User: Which surface of the IDEAL domain-containing protein from Bacillus weihaiensis does this 63-residue minibinder cover?

Target: MHHYFIATESFDHIVDCFCPDSRHEDTLEINEDSLIEVTEDRKFIMDRWYILVVLNTSWQFYMALEDVENYFKEGKMMTSMDLELKLNYVSYKIDEALAKEDEASFIHHSKAQKKLCHLKEKLHVYLDRASENHLM

Starting binder: MIEEIIEALKNKNEEDAIEQLIKLYRNGILSISEILYIVEELGGFSEDTIDALIDLFFKRVRQ

Modelled complex:
Amino acid sequence: MHHYFIATESFDHIVDCFCPDSRHEDTLEINEDSLIEVTEDRKFIMDRWYILVVLNTSWQFYMALEDVENYFKEGKMMTSMDLELKLNYVSYKIDEALAKEDEASFIHHSKAQKKLCHLKEKLHVYLDRASENHLM
Amino acid sequence: MIEEIIEALKNKNEEDAIEQLIKLYRNGILSISEILYIVEELGGFSEDTIDALIDLFFKRVRQ
Repeated sequence: MHHYFIATESFDHIVDCFCPDSRHEDTLEINEDSLIEVTEDRKFIMDRWYILVVLNTSWQFYMALEDVENYFKEGKMMTSMDLELKLNYVSYKIDEALAKEDEASFIHHSKAQKKLCHLKEKLHVYLDRASENHLM
Repeated sequence: MIEEIIEALKNKNEEDAIEQLIKLYRNGILSISEILYIVEELGGFSEDTIDALIDLFFKRVRQ
């Protein structure tokens, strides 16, 4: 089963080279709203587990499971469910800011809501395409 | 702490070791990456067991 994420901010990922003489590292910029598909292809390489990832439907590379875990825990990438939960929280904070007449909080959370809505919509379109291309 | 866990599980069979590691994961003490490091250091675990451990992370994500 494949797992689908969207990047919530721009960040750099160091792509491991598995070269024997290795100081060969490539830095990959993962931009905000990038689509990240985590596949079932798993490899144990040089004492670490790696998973094949597809970035923006075109670029494929192996990502260390530790990096996948950390990016998710740090909130740098989110699932559709995470985005929905975050939107509910932000909606609550907007209502709270309106009740308290807290302009700074309202502006802050309204900006966050716009960003999260965009991310949710983009990921949802991709999930619909993935579901349509798959018999399930 | 990781080395202490490895030493404690060194003489346990696969089933008992995995049960303990999963408890530590569910209690927030170990990450899946840390569990996989421990499992590889102990050695002798099946590929099906390794896949099941990796899937634990994705089961949480899917929620």

Reply: Its third and fourth helices cover a patch spanning target strands, including H3, V38, R42, F44 and W49, and a helical stretch from L65 to F72. All structures and binding outcomes here are computed, not measured. Each variant carries mutations in the binder and is compared with the template, the best design so far.

User: Is I to L at position 50, with Q to Y at position 63, a gain or a loss for binding?

Reply: I50, in the fourth helix, rests on target W49, and loop residue Q63 grazes target M81. Seemingly neither; the prediction is a wash, so the template stays. L50 meets target R42 and W49, while Y63 finds no lasting partner. Leucine plausibly supplies similar nonpolar bulk.

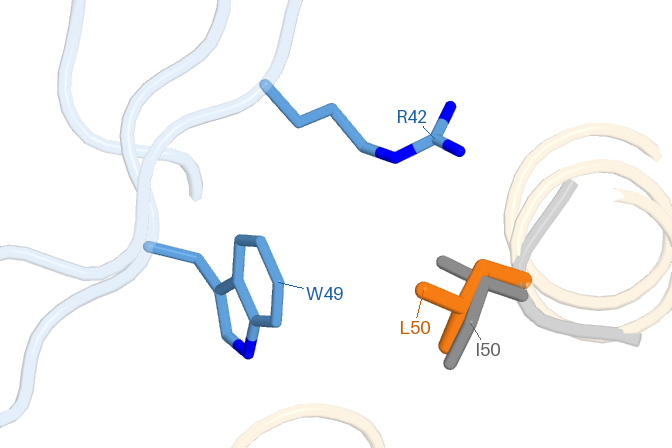
I to L at position 50 near target R42 and W49, with the old binder overlaid on the new pose, the old side chain gray, the new orange and target residues blue. Dashes in these pictures mark polar contacts in a single prediction; a bond that most other predictions lack is treated as absent in the text.

User: How is the favourability of binding affected by E to K at position 40 with D to L at position 55?

Reply: E40, in the third helix, lies against target F44; D55, in the fourth, has no steady partner. Predicted favourability goes down sharply, and no reliable pose emerges. Both mutations remove negative charge, which may matter near target R42, but their effects cannot be separated.

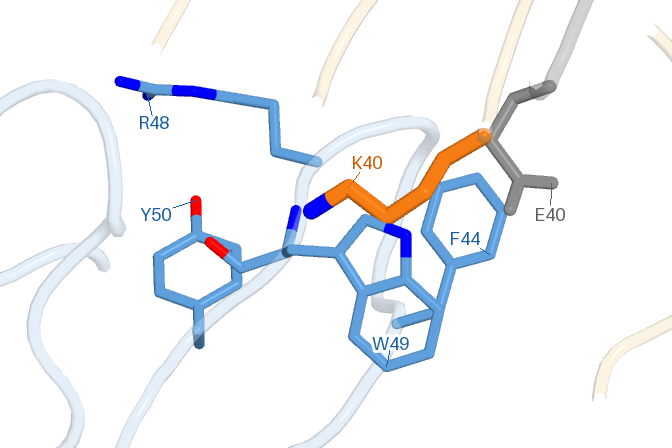
E to K at position 40, overlaid on the earlier pose, with target F44, R48, W49 and Y50.

User: Consider E to D at position 40 with F to N at position 58. Does that raise, lower or preserve binding?

Reply: E40 touches target F44, and F58, in the fourth helix, sits against target H3 and V38. It lowers predicted binding greatly, leaving the pose uncertain. Replacing a ring with a small polar amide could forfeit hydrophobic burial, though the shorter acid may also contribute.

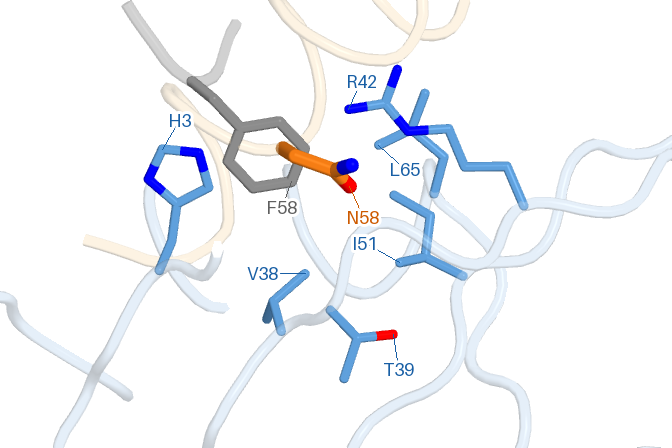
F to N at position 58, overlaid on the earlier pose, with target residues including H3, V38 and I51.

User: Tell me if F to W at position 57 compromises binding.

Reply: F57, in the fourth helix, leans on target E69 and F72. Yes, predicted binding is compromised. The variant has no dependable pose; perhaps the larger ring fits poorly among this template's side chains.

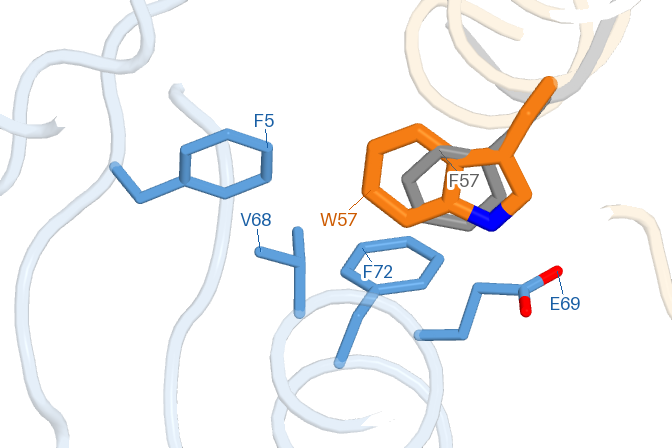
F to W at position 57, with target F5, V68, E69 and F72.

User: Is R to E at position 62 a gain or a loss?

Reply: R62, at the end of the fourth helix, makes no lasting target contact. Seemingly a large gain in predicted binding, and this becomes the template. E62 hydrogen-bonds to target H3. A carboxylate can accept a bond from histidine, which probably secures this end of the helix.

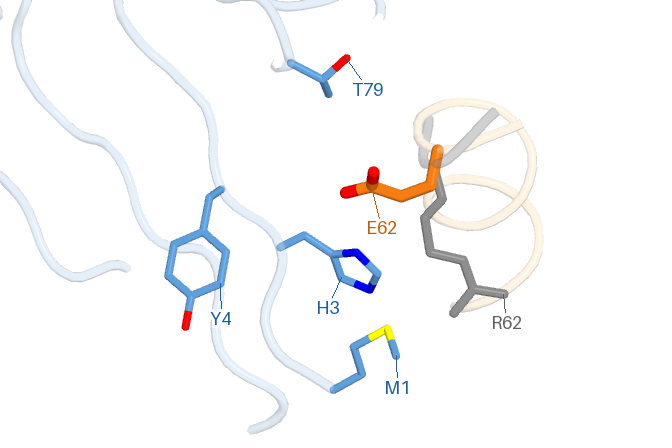
R to E at position 62, with target M1, H3, Y4 and T79.

User: What happens to favourability with E to Q at position 34 and F to W at position 57?

Reply: E34, in the third helix, has no regular partner, while F57 now touches target V68, E69 and F72. It goes down steeply in the prediction. W57 keeps those neighbours and adds target F5, and Q34 stays unengaged. The contacts do not explain the drop.

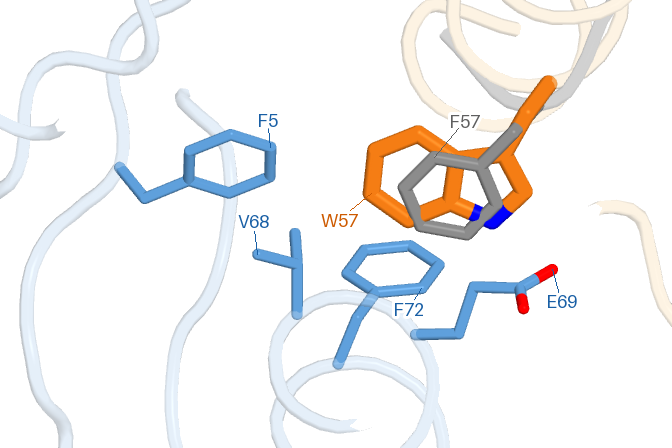
F to W at position 57, shown beside target F5, V68, E69 and F72.

User: Take L to M at position 36 with E to D at position 47. Is binding raised, lowered or preserved?

Reply: L36, in the third helix, rests on target W49; E47, in the fourth, has no steady contact. Predicted binding is lowered. M36 adds target L65 and a backbone hydrogen bond to W49, and binder D47 forms a salt bridge and backbone bond with target R42. However, binder E40 loses a hydrogen bond to W49 and binder I50 slips off that ring, which may outweigh the additions.

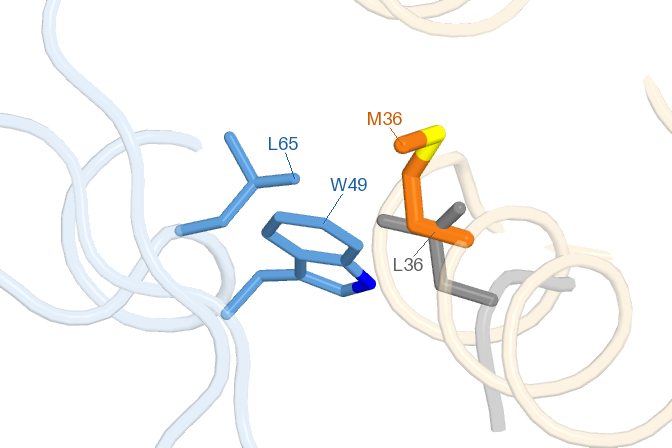
L to M at position 36, with target W49 and L65.

User: Does E to K at position 41 compromise binding?

Reply: E41, in the third helix, holds no steady target contact. Yes, binding is predicted to suffer. K41 forms a salt bridge with target D47, but binder E40 loses its hydrogen bond to target W49. An exposed ion pair may be too weak to repay that disturbance.

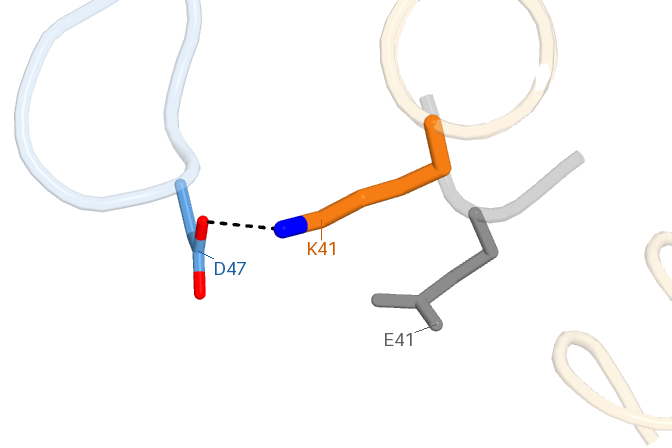
E to K at position 41, with target D47.

User: Is S to Y at position 31, with I to G at position 54, a gain or a loss?

Reply: Loop residue S31 brushes target E69, and I54, in the fourth helix, nestles against target R42 and W49. Seemingly a heavy loss, with no convincing pose predicted. Glycine removes packing and tends to loosen helices, though the bulky tyrosine could also be responsible.

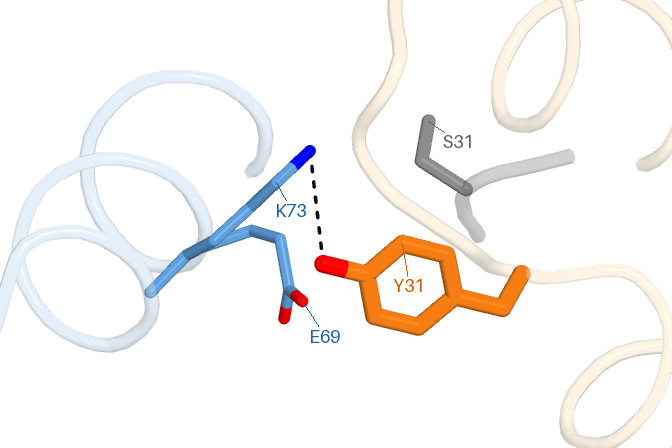
S to Y at position 31, with target E69 and K73.

User: How does favourability respond to I to L at position 54 with F to W at position 57?

Reply: I54 contacts target R42 and W49, and F57 contacts target V68, E69 and F72. Predicted favourability goes up, and both mutations join E62 in the template. L54 shifts to target L65, while W57 adds target F5. The binder also gains a backbone bond from L36 to target W49, but loses E40's bond to W49 and D55's salt bridge to target R42. Since tryptophan fared poorly earlier, leucine may help it fit, but leucine is never tested alone.

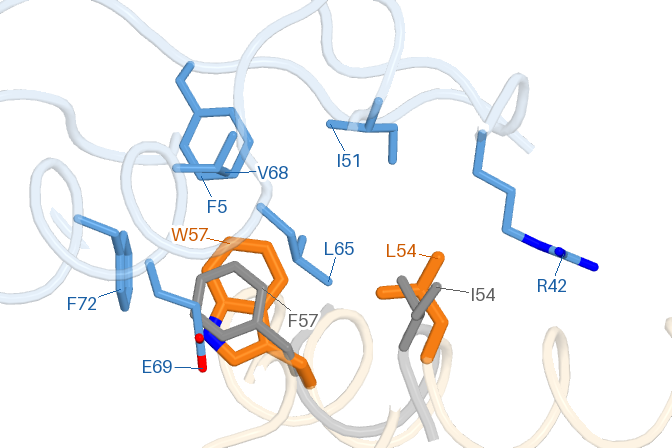
I to L at position 54 and F to W at position 57, with target residues including F5, R42, L65 and F72.

User: Consider E to D at position 47 with I to L at position 50. Does it raise, lower or preserve binding?

Reply: In this template, E47 holds target R42 through a salt bridge and a backbone hydrogen bond, and I50 touches target R42 and W49. It lowers predicted binding. Both replacements keep those contacts, but binder E40 comes away from W49, hinting at a subtle shift in fit.

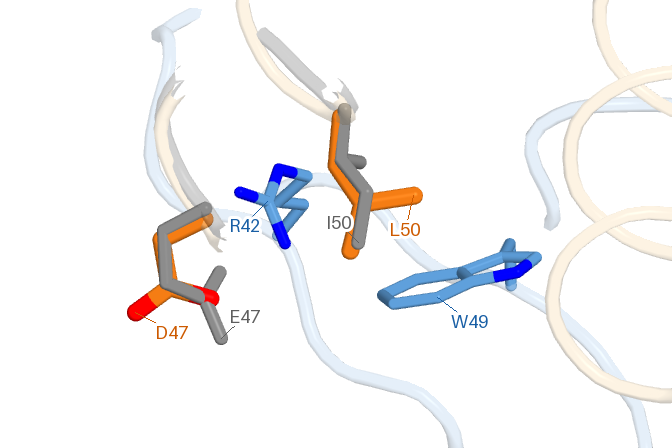
E to D at position 47 and I to L at position 50, with target R42 and W49.

User: Tell me if I to T at position 50 compromises binding.

Reply: I50 lies against target R42 and W49. Yes, modelled binding is compromised. T50 touches both, but binder E47 loses its salt bridge to R42. The smaller, more polar threonine probably supports this corner less well.

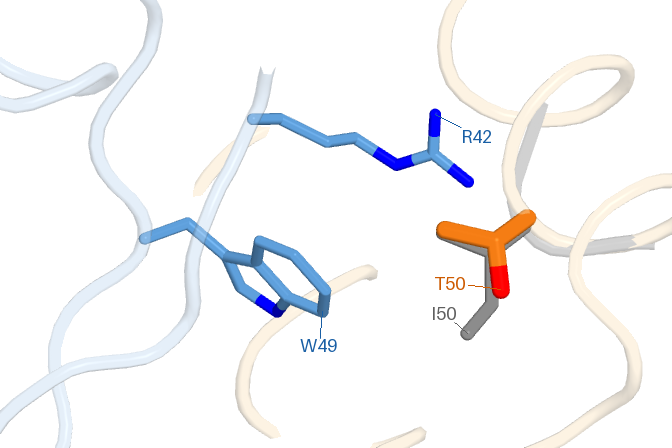
I to T at position 50, with target R42 and W49.

User: On this template, is L to M at position 36 with E to D at position 47 a gain or a loss?

Reply: L36 touches target W49 and bonds to it through the backbone, and E47 pairs with target R42. Seemingly neither; predicted binding is about level, and the template stands. Those contacts survive, and M36 reaches target L65. The same pair hurt earlier, so its effect apparently depends on the surrounding residues.

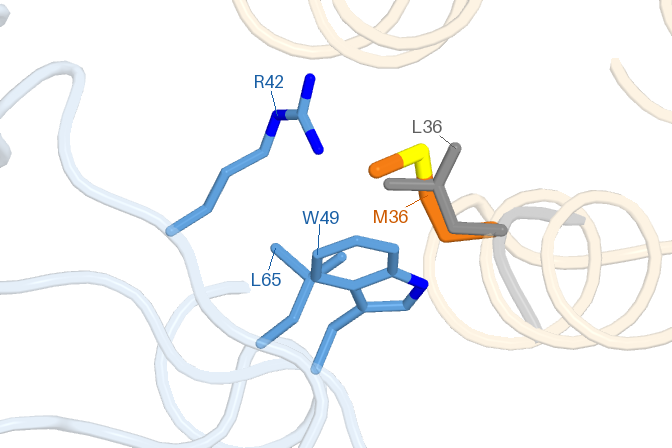
L to M at position 36, with target R42, W49 and L65.

User: How is favourability affected by N to T at position 13?

Reply: N13 sits in a loop with no steady target contact. It is essentially unaffected in the prediction, so N13 stays. T13 makes no contact either, as suits a polar swap away from the interface.

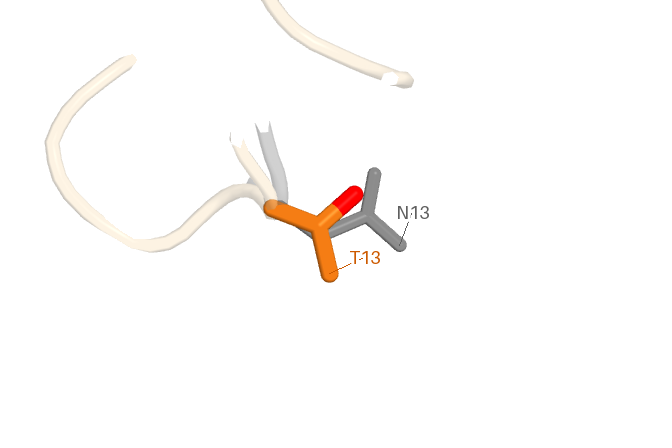
N to T at position 13, with no target residue close enough to draw.

User: Take F to I at position 45 with I to L at position 50. Is binding raised, lowered or preserved?

Reply: Loop residue F45 has no lasting target partner; I50 meets target R42 and W49. Expected binding is lowered drastically, and the pose is unresolved. F45 might brace the binder's own fold, although it is not mutated alone.

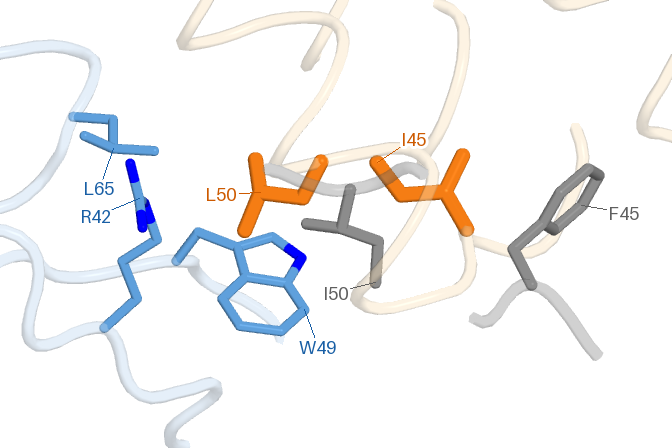
F to I at position 45 and I to L at position 50, with target R42, W49 and L65.

User: Does L to M at position 56 compromise binding?

Reply: L56, in the fourth helix, does not steadily touch the target. Yes, predicted binding weakens. Nor does M56 engage it, but binder I32 leaves target L65, and binder F58 replaces W57 against target F5. Altered internal packing may be shifting the binding helices.

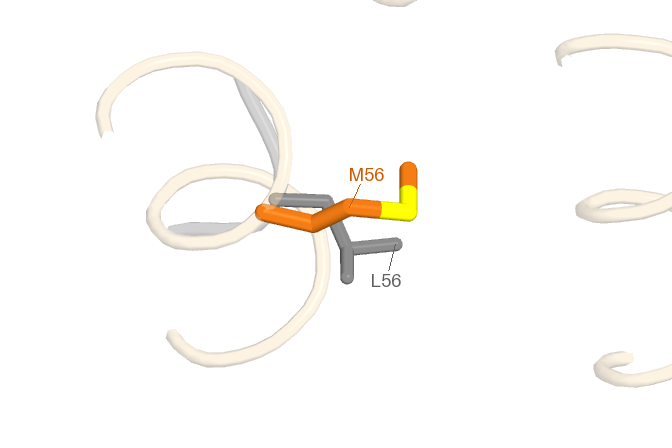
L to M at position 56, with no target residue near enough to show.

User: Is I to L at position 50 with L to F at position 53 a gain or a loss?

Reply: I50 rests on target R42 and W49, while L53, also in the fourth helix, has no regular target contact. Seemingly a large loss, with no trustworthy pose computed. The ring could crowd the binder's core, though the leucine may share the blame.

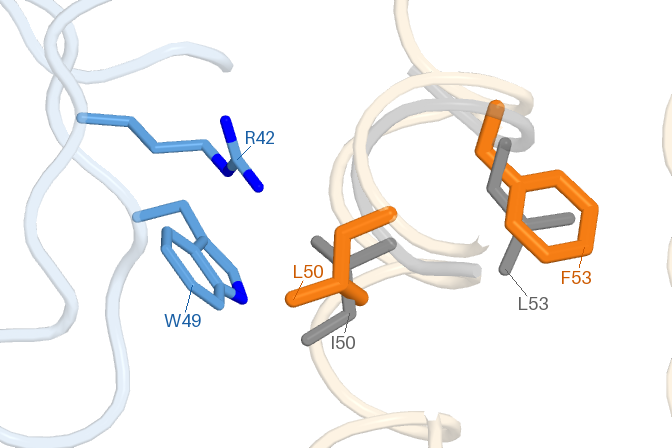
I to L at position 50 and L to F at position 53, with target R42 and W49.

User: What does E to D at position 47 alone do to favourability?

Reply: E47 makes a salt bridge and a backbone bond with target R42. Predicted favourability is about unchanged, so the template is kept. Binder D47 preserves both interactions, suggesting either acid can reach the arginine.

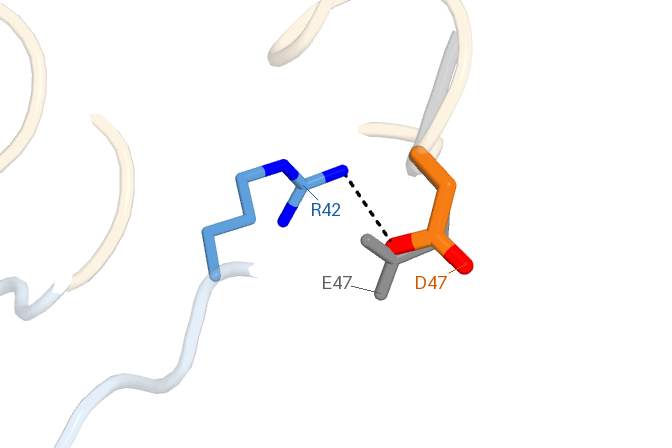
E to D at position 47, with target R42.

User: Consider L to M at position 36 with I to L at position 50. Does it raise, lower or preserve binding?

Reply: L36 engages target W49, and I50 touches target R42 and W49. It roughly preserves predicted binding, leaving the template in place. Those contacts persist, and M36 adds target L65 without evident benefit. Similar-sized nonpolar side chains seem acceptable here.

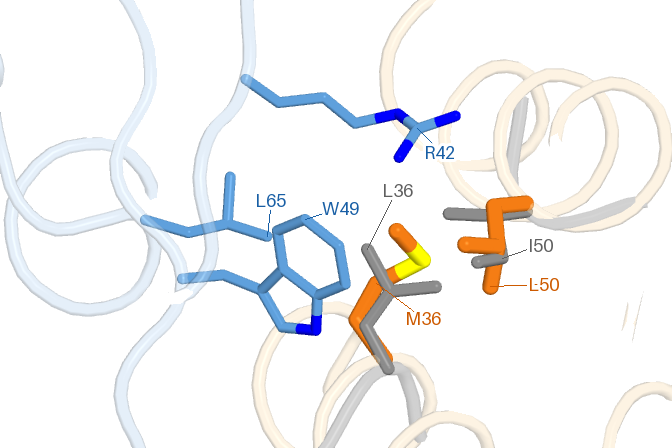
L to M at position 36 and I to L at position 50, with target R42, W49 and L65.

User: Which design is best overall, and what does this target want?

Reply: The best carries I to L at position 54, F to W at position 57 and R to E at position 62. It has a confidently modelled interface and is predicted to bind far better than the start.

Final binder: MIEEIIEALKNKNEEDAIEQLIKLYRNGILSISEILYIVEELGGFSEDTIDALLDLWFKRVEQ

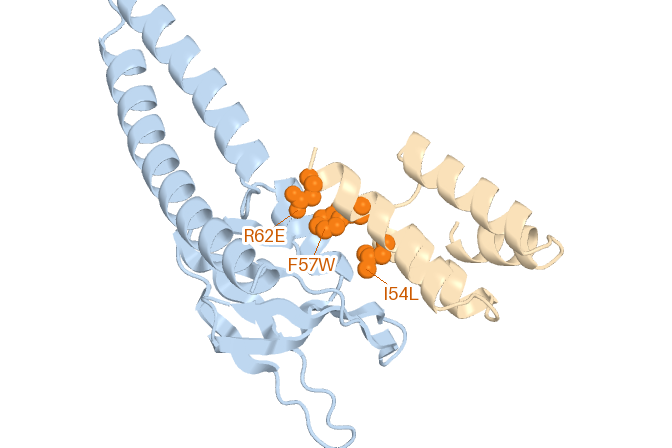
The final complex, with the target pale blue, the binder pale orange and the mutated side chains as orange spheres.

The predictions favor an acid at binder position 62 for target H3, the clearest single gain. They favor nonpolar bulk along the fourth helix: isoleucine, or sometimes leucine, at 50 against target R42 and W49; L54 against target L65, together with W57 against target F5, V68, E69 and F72; and F58 against target H3, V38 and I51.

Binder D51 and either acid at 47 pair with target R42. In the third helix, binder I32 and S33 hydrogen-bond to target E69, leucine or methionine at 36 covers target W49, and E40 lies against target F44 and W49. Positions 32, 33 and 51 are never varied, so their preferences are untested.

The predictions argue against lysine at 41, threonine at 50, methionine at 56, and tryptophan at 57 without leucine at 54. Paired mutations also counsel caution about changing binder E40, F45 or L53, or stripping bulk from 54 or 58. An added contact alone does not ensure better predicted binding.